A nanobody against a DUF4258 domain-containing protein

The binder covers a helix and its flanking loops on a DUF4258 domain-containing protein from Thermodesulfobacteriota. This surface is largely hydrophobic, with charged side chains around its edges.

Target sequence: MIEEIRKKVKTGDYRLTLHAFERCVERDISPDELKEVIISGEIIESYPEDKYGPSCLIWGMTERGRILHVQCSLNPIWIITAYDPTLNPEEWDADFKRRQ

Starting nanobody: QVQLQESGGGLVQAGGSLRLSCAASGRDFLIDDMGWFRQAPGKEREFVTAITWSLDEDNYADSVKGRFTISRDNAKNTAYLQMNSLKPEDTAVYYCAGAGTEVSTSTSLEFYWGQGTQVTVSS

Predicted complex (target, then binder):
Amino acid sequence: MIEEIRKKVKTGDYRLTLHAFERCVERDISPDELKEVIISGEIIESYPEDKYGPSCLIWGMTERGRILHVQCSLNPIWIITAYDPTLNPEEWDADFKRRQ
Amino acid sequence: QVQLQESGGGLVQAGGSLRLSCAASGRDFLIDDMGWFRQAPGKEREFVTAITWSLDEDNYADSVKGRFTISRDNAKNTAYLQMNSLKPEDTAVYYCAGAGTEVSTSTSLEFYWGQGTQVTVSS
């Protein structure tokens, strides 16, 4: 599953939603950081009944050590949102992979 | 490289109208999302509106709904922001932004920013 997402991201076969575009601007998240997280990260949640079809939440760490969550749909690949979970540490476990 | 250039800002009386343009120029990039953000002095940058090419979708901040309209001319690679019924609180620097993928490589999601254009609405 994540391998299909990675293949499409590597070939540029994905798009940003308007919400994701807004969030990346607000949170100073670069396109390189999105790619780093998707390529090296892991799926931590799945959402089979999302507005954009089935989607998942990917946890990953950027090259500079920033933890991000990136939500992607699967077919087609839409980046739905992205954020830094360490800004809301009470909502997540110590690794920022499981909700509390 | 892709460049975004805003135009159409200026001084206008409350209740007036302005039309901003954001022209994209450059090589072989596909810009799918284009939008407008604004920043008033001493405030954080805020979302105004954006439009997605591939889904023909748009979105507006609640504060501008019914007064502002985003559109685009794909032949000119240009997005437009029609601003009607302007209010003093609309005073800000308006930034055009875009996101796209490079046609020729898989590493090419890029964000693009204009320099900003000042809009001043006097009461």
């Amino acid at each position: 599953m994540i391998e299909e997402i990675r293949k499409k991201v590597k070939t540029g076969d994905y798009r940003l939603t308007l919400h994701a575009f807004e969030r990346c601007v607000e949170r100073d998240i670069s396109p390189d950081e999105l790619k780093e997280v998707i390529i090296s990260g892991e799926i931590i949640e799945s959402y089979p009944e999302d507005k954009y079809g089935p989607s998942c939440l990917i946890w990953g760490m950027t090259e500079r050590g920033r933890i991000l969550h990136v939500q992607c749909s699967l077919n087609p690949i839409w980046i739905i949102t992205a954020y830094d979970p360490t800004l809301n540490p009470e909502e997540w476990d110590a690794d920022f992979k499981r909700r509390q | 490289q892709v460049q975004l250039q805003e135009s159409g800002g200026g001084l206008v009386q409350a209740g007036g109208s302005l039309r901003l343009s954001c022209a994209a120029s450059g090589r072989d990039f596909l810009i799918d999302d284009m939008g407008w953000f604004r920043q008033a002095p001493g405030k954080e940058r805020e979302f105004v509106t954006a439009i997605t090419w591939s889904l023909d979708e748009d979105n507006y901040a609640d504060s501008v709904k019914g007064r502002f309209t985003i559109s685009r001319d794909n032949a000119k690679n240009t997005a437009y922001l029609q601003m009607n019924s302007l209010k003093p609180e609309d005073t800000a620097v308006y930034y055009c932004a875009g996101a796209g993928t490079e046609v020729s490589t898989s590493t090419s999601l890029e964000f693009y920013w204009g320099q900003g254009t000042q809009v001043t609405v006097s009461s």

Residues are numbered sequentially along each chain, without an antibody numbering scheme. All structures and binding changes here are computed from modelled interfaces, and none is measured.

At the start, the target's helix presents Leu18, Phe21, Glu22, Cys24 and Val25 to the binder's framework and its three binding loops, CDR1, CDR2 and CDR3. CDR3 also reaches the target's Tyr14, Leu16 and Pro31, while CDR1 forms a salt bridge with its Arg15. Each variant is built on the running best, initially the starting nanobody, and every change is in the binder.

Variant 1. The binder bearing Ile51Gln/Phe111Trp is predicted to underperform the running best. Ile51 in CDR2 only grazes the target's Leu18, whereas Phe111 in CDR3 sits among its Leu16, Phe21, Cys24 and Pro31. The variant yields no reliable bound structure. Tryptophan may be too large for that site, though the polar glutamine could also be responsible.

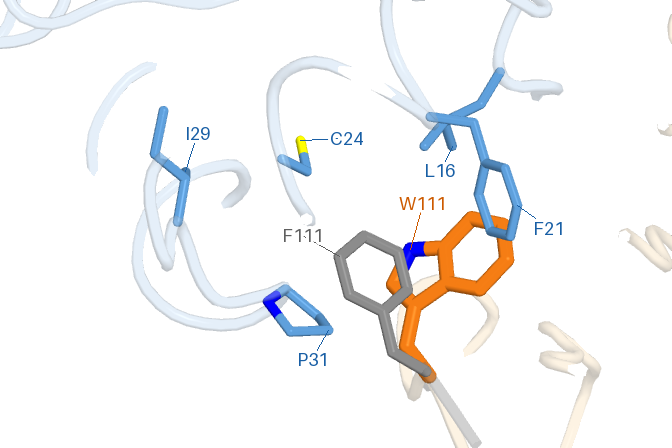
Phe111Trp by target Leu16, Phe21, Cys24, Ile29 and Pro31, with the old side chain gray, the new one orange and target residues blue. Here and below, any dashes link polar atoms that lie close in one sampled model; some don't hold up in repeat predictions, and the text doesn't count them.

Variant 2. Should the binder carry Leu109His/Glu110Asp, its affinity is expected to fall. In CDR3, Leu109 rests against the target's Tyr14, Leu16 and Pro31, and Glu110 just brushes Pro31. The new complex cannot be modelled with confidence. A polar histidine plausibly suits this greasy patch less well than leucine, but the two changes are not separated.

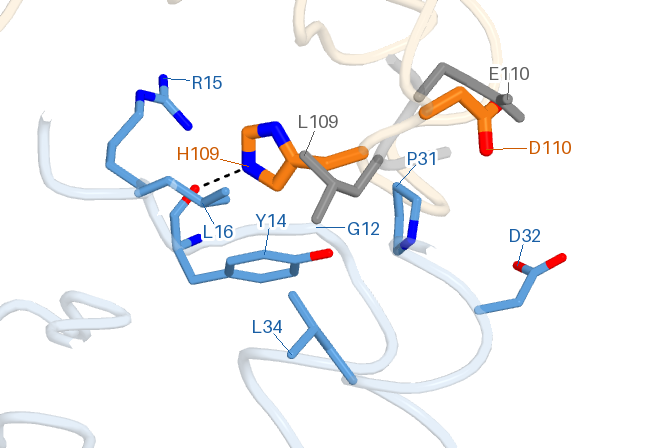
Leu109His/Glu110Asp near target Tyr14, Arg15, Leu16 and Pro31.

Variant 3. In comparison to the running best, the binder carrying Thr52Met/Phe111Val shows a predicted loss of affinity. Thr52 in CDR2 has only marginal contact with the target's Leu18. Valine at 111 is much smaller than the ring it replaces and might leave a gap beside the target's Leu16 and Cys24, although no dependable pose emerges to show this.

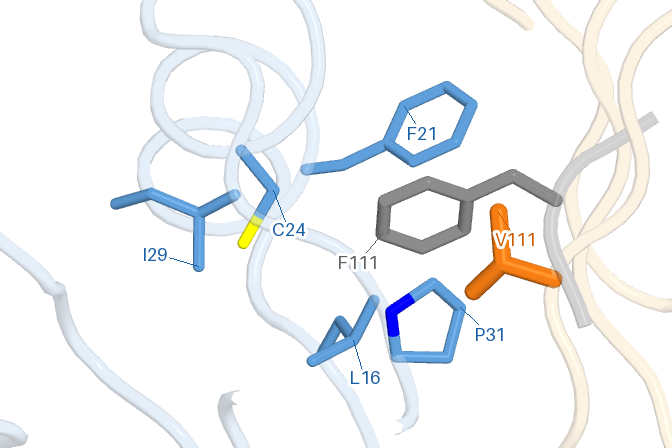
Phe111Val by target Leu16, Phe21, Cys24 and Pro31.

Variant 4. Predicted binding with Ser106Tyr/Phe111Val worsens. Ser106 in CDR3 lies at the fringe of the interface, by the target's Thr11 and Gly12, and the binder's placement is again uncertain. Valine at 111 has now accompanied a loss with two different partners, which casts suspicion on it without isolating it.

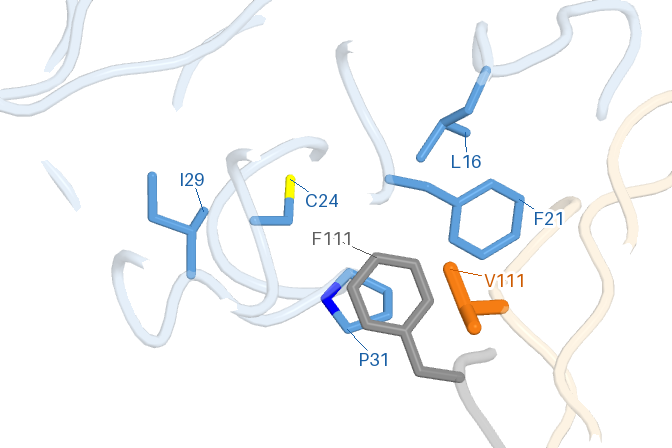
Phe111Val with target Leu16, Phe21, Cys24, Ile29 and Pro31 around it.

Variant 5. Next to the running best, the Glu57Pro variant is predicted to bind worse. Glu57 in CDR2 hardly meets the target's Leu18, and no trustworthy pose is found for the variant, so contacts do not explain the loss. Proline restricts the backbone and removes an amide hydrogen, which may disturb the loop. The running best is still the starting nanobody.

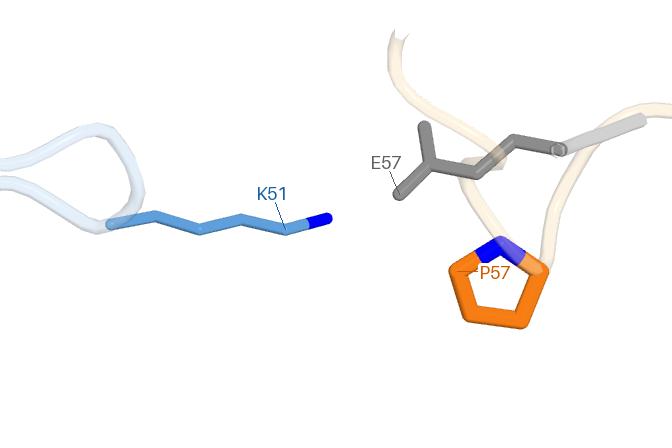
Glu57Pro laid onto the earlier design's pose, with target Lys51.

Variant 6. Modelling Asp33His suggests far better binding to the target. Asp33 in CDR1 holds a negative charge against the target's nonpolar Phe21. Histidine keeps that contact, adds packing with Leu16 and Leu18, and hydrogen-bonds to the Leu16 backbone. A ring with polar nitrogens seems well suited to a spot where hydrophobic side chains adjoin exposed backbone. The binder's Phe47 also gains a backbone hydrogen bond with target Glu26, and its Ala97 meets target Val25. This variant becomes the running best.

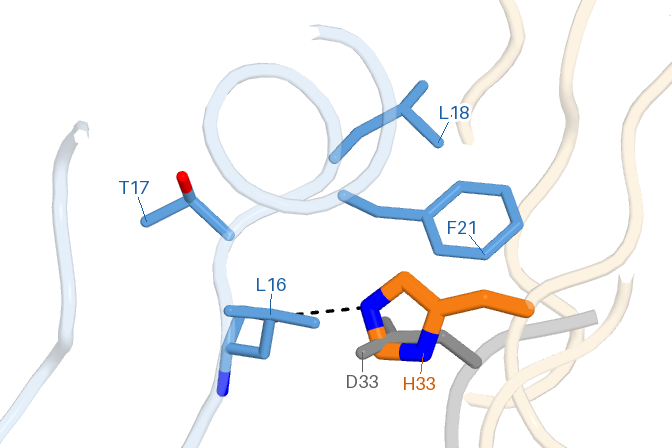
Asp33His by target Leu16, Thr17, Leu18 and Phe21.

Variant 7. The binder bearing Thr52Ile/Leu109Ile is predicted to perform like the running best. Isoleucine at 52 lies against the target's Leu18, as threonine now does. Ile109 keeps the target's Tyr14 and Leu16 but trades Pro31 for Arg15. The binder's Ser108 gains a hydrogen bond to target Lys35, while its His33 loses Leu18. These exchanges appear to balance, and neither change is kept.

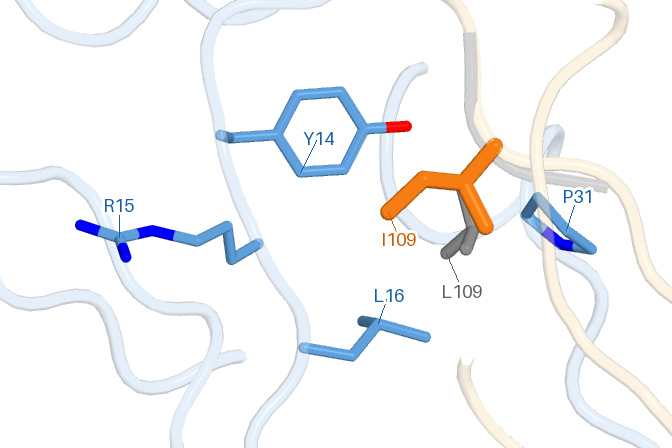
Leu109Ile by target Tyr14, Arg15, Leu16 and Pro31.

Variant 8. Should the binder carry Thr52Leu/Leu55Val, its affinity is expected to hold about steady. In CDR2, Leu52 reaches both Leu18 and Trp78 of the target, while the shorter Val55 gives up a faint touch on Trp78. The binder's Asp32 recovers its salt bridge with target Arg15, absent in the running best, and Ser108 bonds to target Lys35, but His33 again loses Leu18. Added contacts bring no net benefit here, and the running best stays.

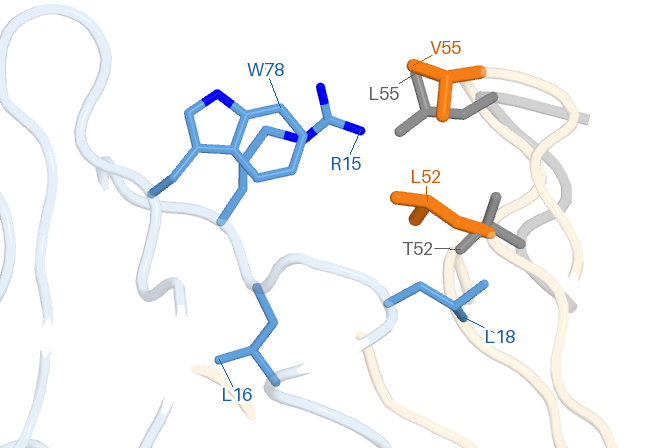
Thr52Leu/Leu55Val near target Arg15, Leu16, Leu18 and Trp78.

Variant 9. In comparison to the running best, the binder carrying Phe111Met shows a computed loss of affinity. Phe111 now contacts the target's Leu16, Cys24, Val25 and Pro31. Methionine keeps Cys24 and Pro31 and picks up Phe21, but loses the other two, and the framework's Phe37 and Phe47 give up contacts with target Glu22 and Glu26. This lone change suggests that the site needs the shape of the phenyl ring as well as its hydrophobicity.

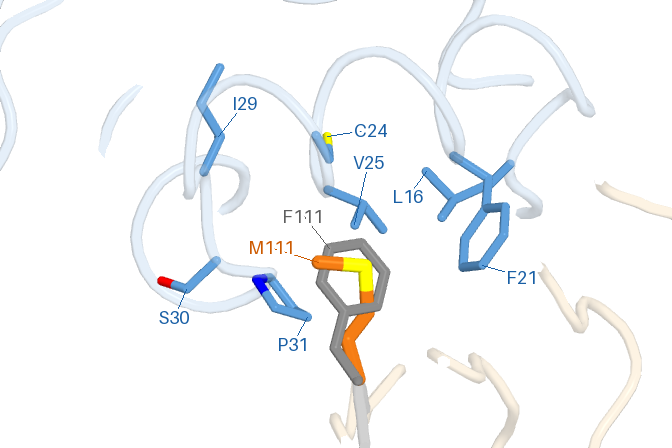
Phe111Met among target Leu16, Phe21, Cys24, Val25 and Pro31.

Variant 10. Predicted binding with Ala50Met worsens sharply. Ala50 in CDR2 sits against the target's Leu18 and Phe21, and methionine touches the same pair. Although the binder's Phe111 gains Phe21, its Phe37, Phe47 and Ala97 lose contacts with target Glu22, Glu26 and Val25, respectively. The longer side chain probably acts as a wedge, holding the helix away from the framework.

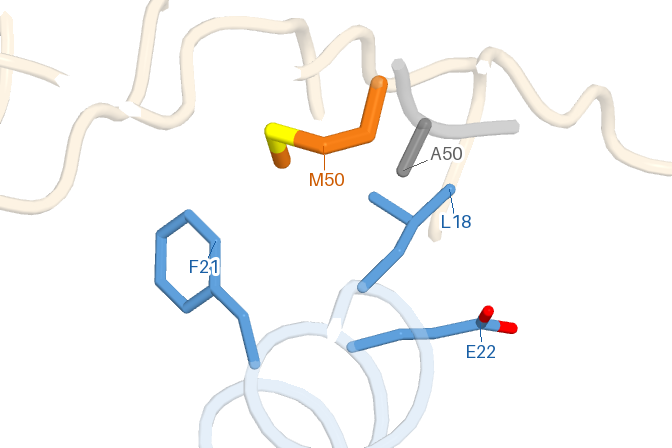
Ala50Met by target Leu18, Phe21 and Glu22.

Variant 11. Next to the running best, the Thr107Val/Leu109Thr variant is predicted to bind worse. Val107 in CDR3 forms a backbone-to-backbone hydrogen bond with the target's Gly12, which threonine only skims. The smaller, more polar Thr109, however, scarcely reaches the target's Tyr14, Leu16 and Pro31, and the binder's Thr52 slips off Leu18. Lost hydrophobic packing at 109 is the likelier cause, consistent with isoleucine being tolerated there.

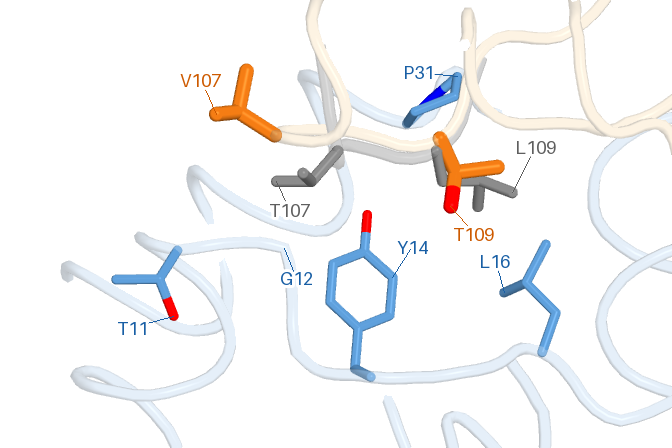
Thr107Val/Leu109Thr near target Thr11, Gly12, Tyr14, Leu16 and Pro31.

Variant 12. Modelling His33Trp/Ala97Tyr suggests far poorer binding. His33 fits against the target's Leu16, Leu18 and Phe21 while bonding to its backbone, and Ala97, at the base of CDR3, lies against its Val25. With both enlarged, no credible complex is obtained. Crowding along the helix is a reasonable guess, and either change could cause it.

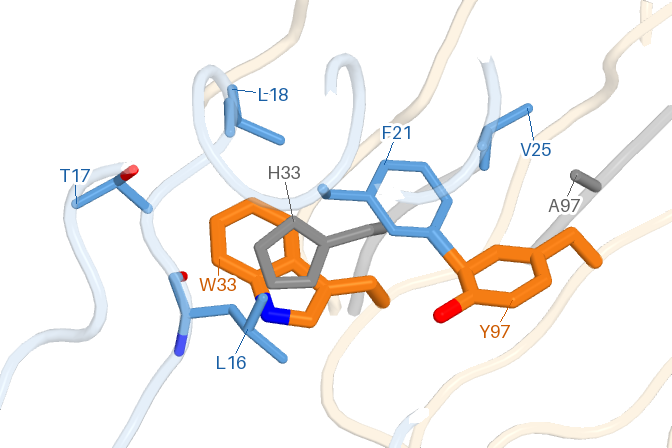
His33Trp/Ala97Tyr by target Leu16, Thr17, Leu18, Phe21 and Val25.

Variant 13. The binder bearing Thr52Val/Asn59Val is predicted to underperform the running best by a wide margin. Val52 preserves the contact with the target's Leu18. Asn59 in CDR2 hydrogen-bonds to the target's Glu22, whereas valine cannot and leans on Leu18 instead. The binder's His33 and Phe37 also lose Leu18 and Glu22, respectively. Since isoleucine and leucine are tolerated at 52, depriving the glutamate of its polar partner is the more probable cause.

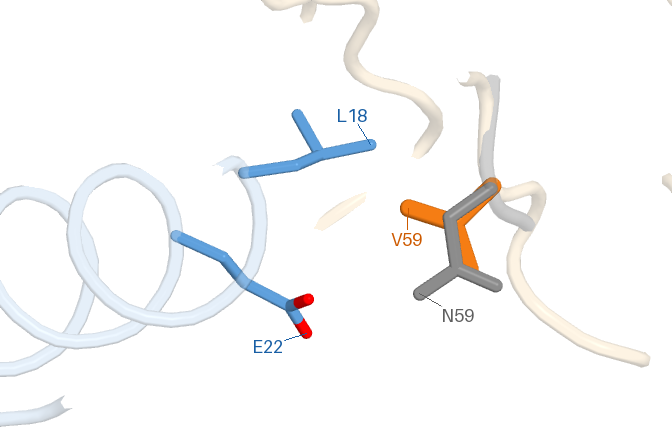
Asn59Val by target Leu18 and Glu22.

Variant 14. Should the binder carry Glu57Val/Phe111Tyr, its affinity is expected to fall. Val57 largely loses the contact that glutamate now makes with the target's Leu18. Tyr111 hydrogen-bonds to the backbone of target Ile29 and retains Val25 and Pro31, but leaves Leu16 and Cys24. The binder's Phe37, Phe47 and Ala97 lose contacts along the helix too. The hydroxyl may pull the ring out of place, though the change at 57 could contribute.

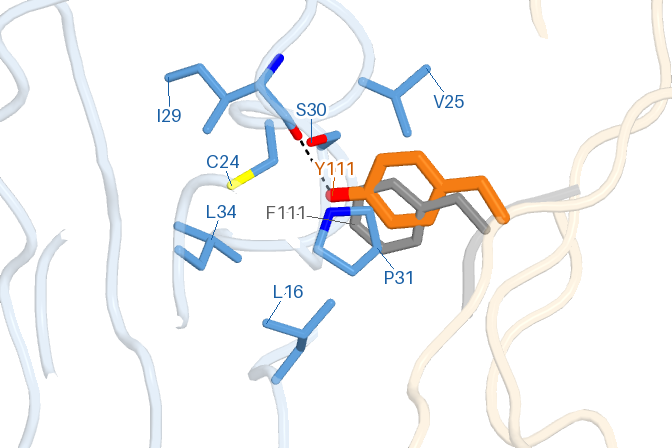
Phe111Tyr among target Leu16, Cys24, Val25, Ile29 and Pro31.

Variant 15. In comparison to the running best, the binder carrying Asp32Glu/Thr101Trp shows a predicted gain in affinity. Neither original residue has a lasting contact with the target. Glu32 in CDR1, longer by one carbon, forms a salt bridge with the target's Arg15, and Trp101 in CDR3 lies on its Gly12 and Tyr14, where glycine's lack of a side chain may leave room for a broad ring. The binder's His33 shifts its packing from Leu16 to Thr17, and Thr52 loses Leu18. Either new interaction could supply the gain, and both changes are carried forward.

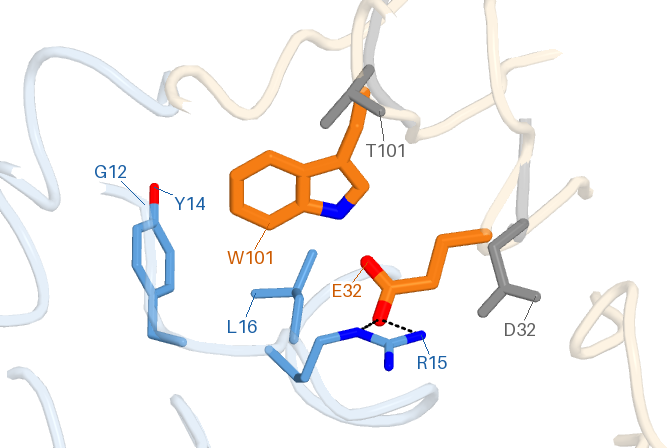
Asp32Glu/Thr101Trp by target Gly12, Tyr14, Arg15 and Leu16.

Variant 16. Predicted binding with Thr52Asp/Thr107Pro improves. The contacts do not explain why. Asp52, like the threonine before it, only grazes the target's Leu18, and Pro107 touches its Thr11 more lightly than threonine does. The binder's Glu57 and Phe111 even lose contacts with target Leu18 and Val25. Proline might steady CDR3 in a useful shape, but that is conjecture. The pair joins the running best.

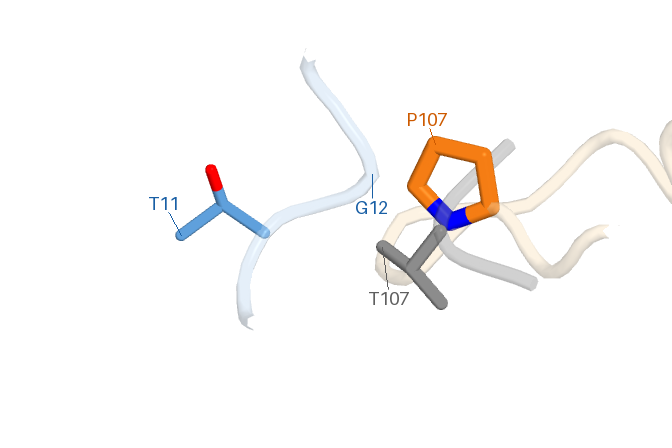
Thr107Pro by target Thr11 and Gly12.

Variant 17. Next to the running best, the Asp58Thr variant is predicted to bind about equally well. Both side chains at this CDR2 position make only glancing contact with the target's Leu18, so the charge seems to matter little. The change is not kept.

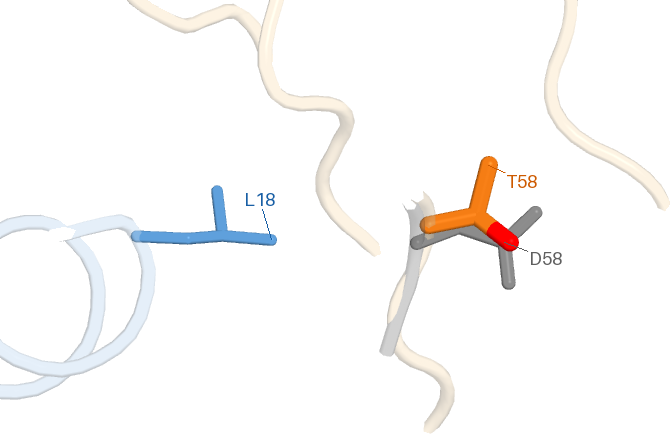
Asp58Thr near target Leu18.

Variant 18. Modelling Glu110Phe suggests essentially unchanged binding. The ring makes no more contact with the target's Pro31 than glutamate does, and the binder's Asn59 loses its packing against target Glu22. Despite lying between two closely packed CDR3 residues, position 110 appears to offer little hydrophobic contact. The running best stays.

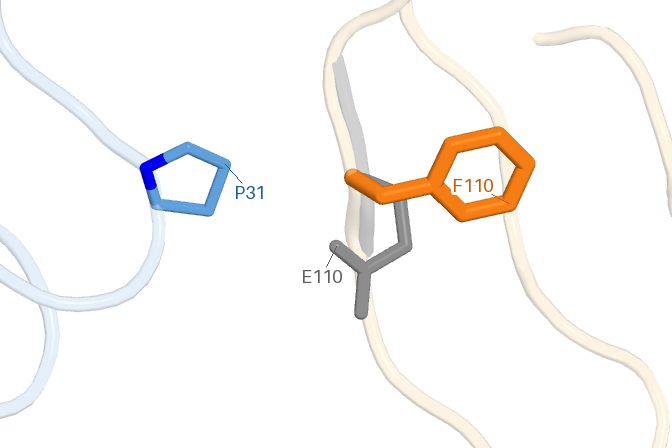
Glu110Phe near target Pro31.

The overall best is variant 16, which carries Asp32Glu/Asp33His/Thr52Asp/Thr101Trp/Thr107Pro. Its interface is modelled with confidence, and it is predicted to bind far better than the starting nanobody.

Final sequence: QVQLQESGGGLVQAGGSLRLSCAASGRDFLIEHMGWFRQAPGKEREFVTAIDWSLDEDNYADSVKGRFTISRDNAKNTAYLQMNSLKPEDTAVYYCAGAGWEVSTSPSLEFYWGQGTQVTVSS

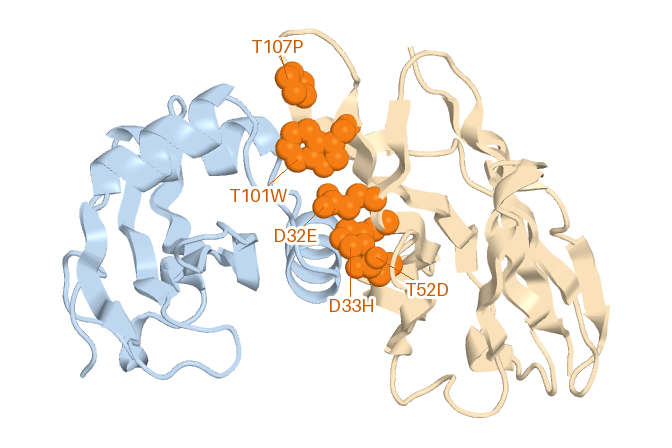
The whole final complex, with the target pale blue, the binder pale orange and side chains that differ from the start as orange spheres.

The predictions favor a binder that lies close along the target's helix. The binder's Phe37, Phe47 and Trp113 cover the stretch from Phe21 to Glu26, and its Arg45 bonds to the Val25 backbone, although these framework residues are never varied. Small side chains suit the closest approach: alanine at binder position 50, and probably at 97. Beside the helix, the predictions favor phenylalanine at 111, against target Leu16, Cys24 and Pro31, and leucine or isoleucine at 109, against Tyr14 and Leu16.

The favored polar groups each have a specific partner. Histidine at binder position 33, the only gain traced to a single change, bonds to the backbone of target Leu16 and Thr17 while covering Leu18 and Phe21. Asparagine at 59 pairs with target Glu22. Glutamate at 32 and tryptophan at 101, supported only as a pair, engage target Arg15 and the Gly12 and Tyr14 surface. Aspartate at 52 and proline at 107 are also favored together, for reasons that remain unclear.

The predictions argue against bulk at binder position 50, proline at 57 and replacing Phe111. Less directly, they discourage polar residues at 109, removing the hydrogen bond at 59, and enlarging 33 and 97 together. The changes tried at the peripheral positions 58 and 110 offer no predicted gain.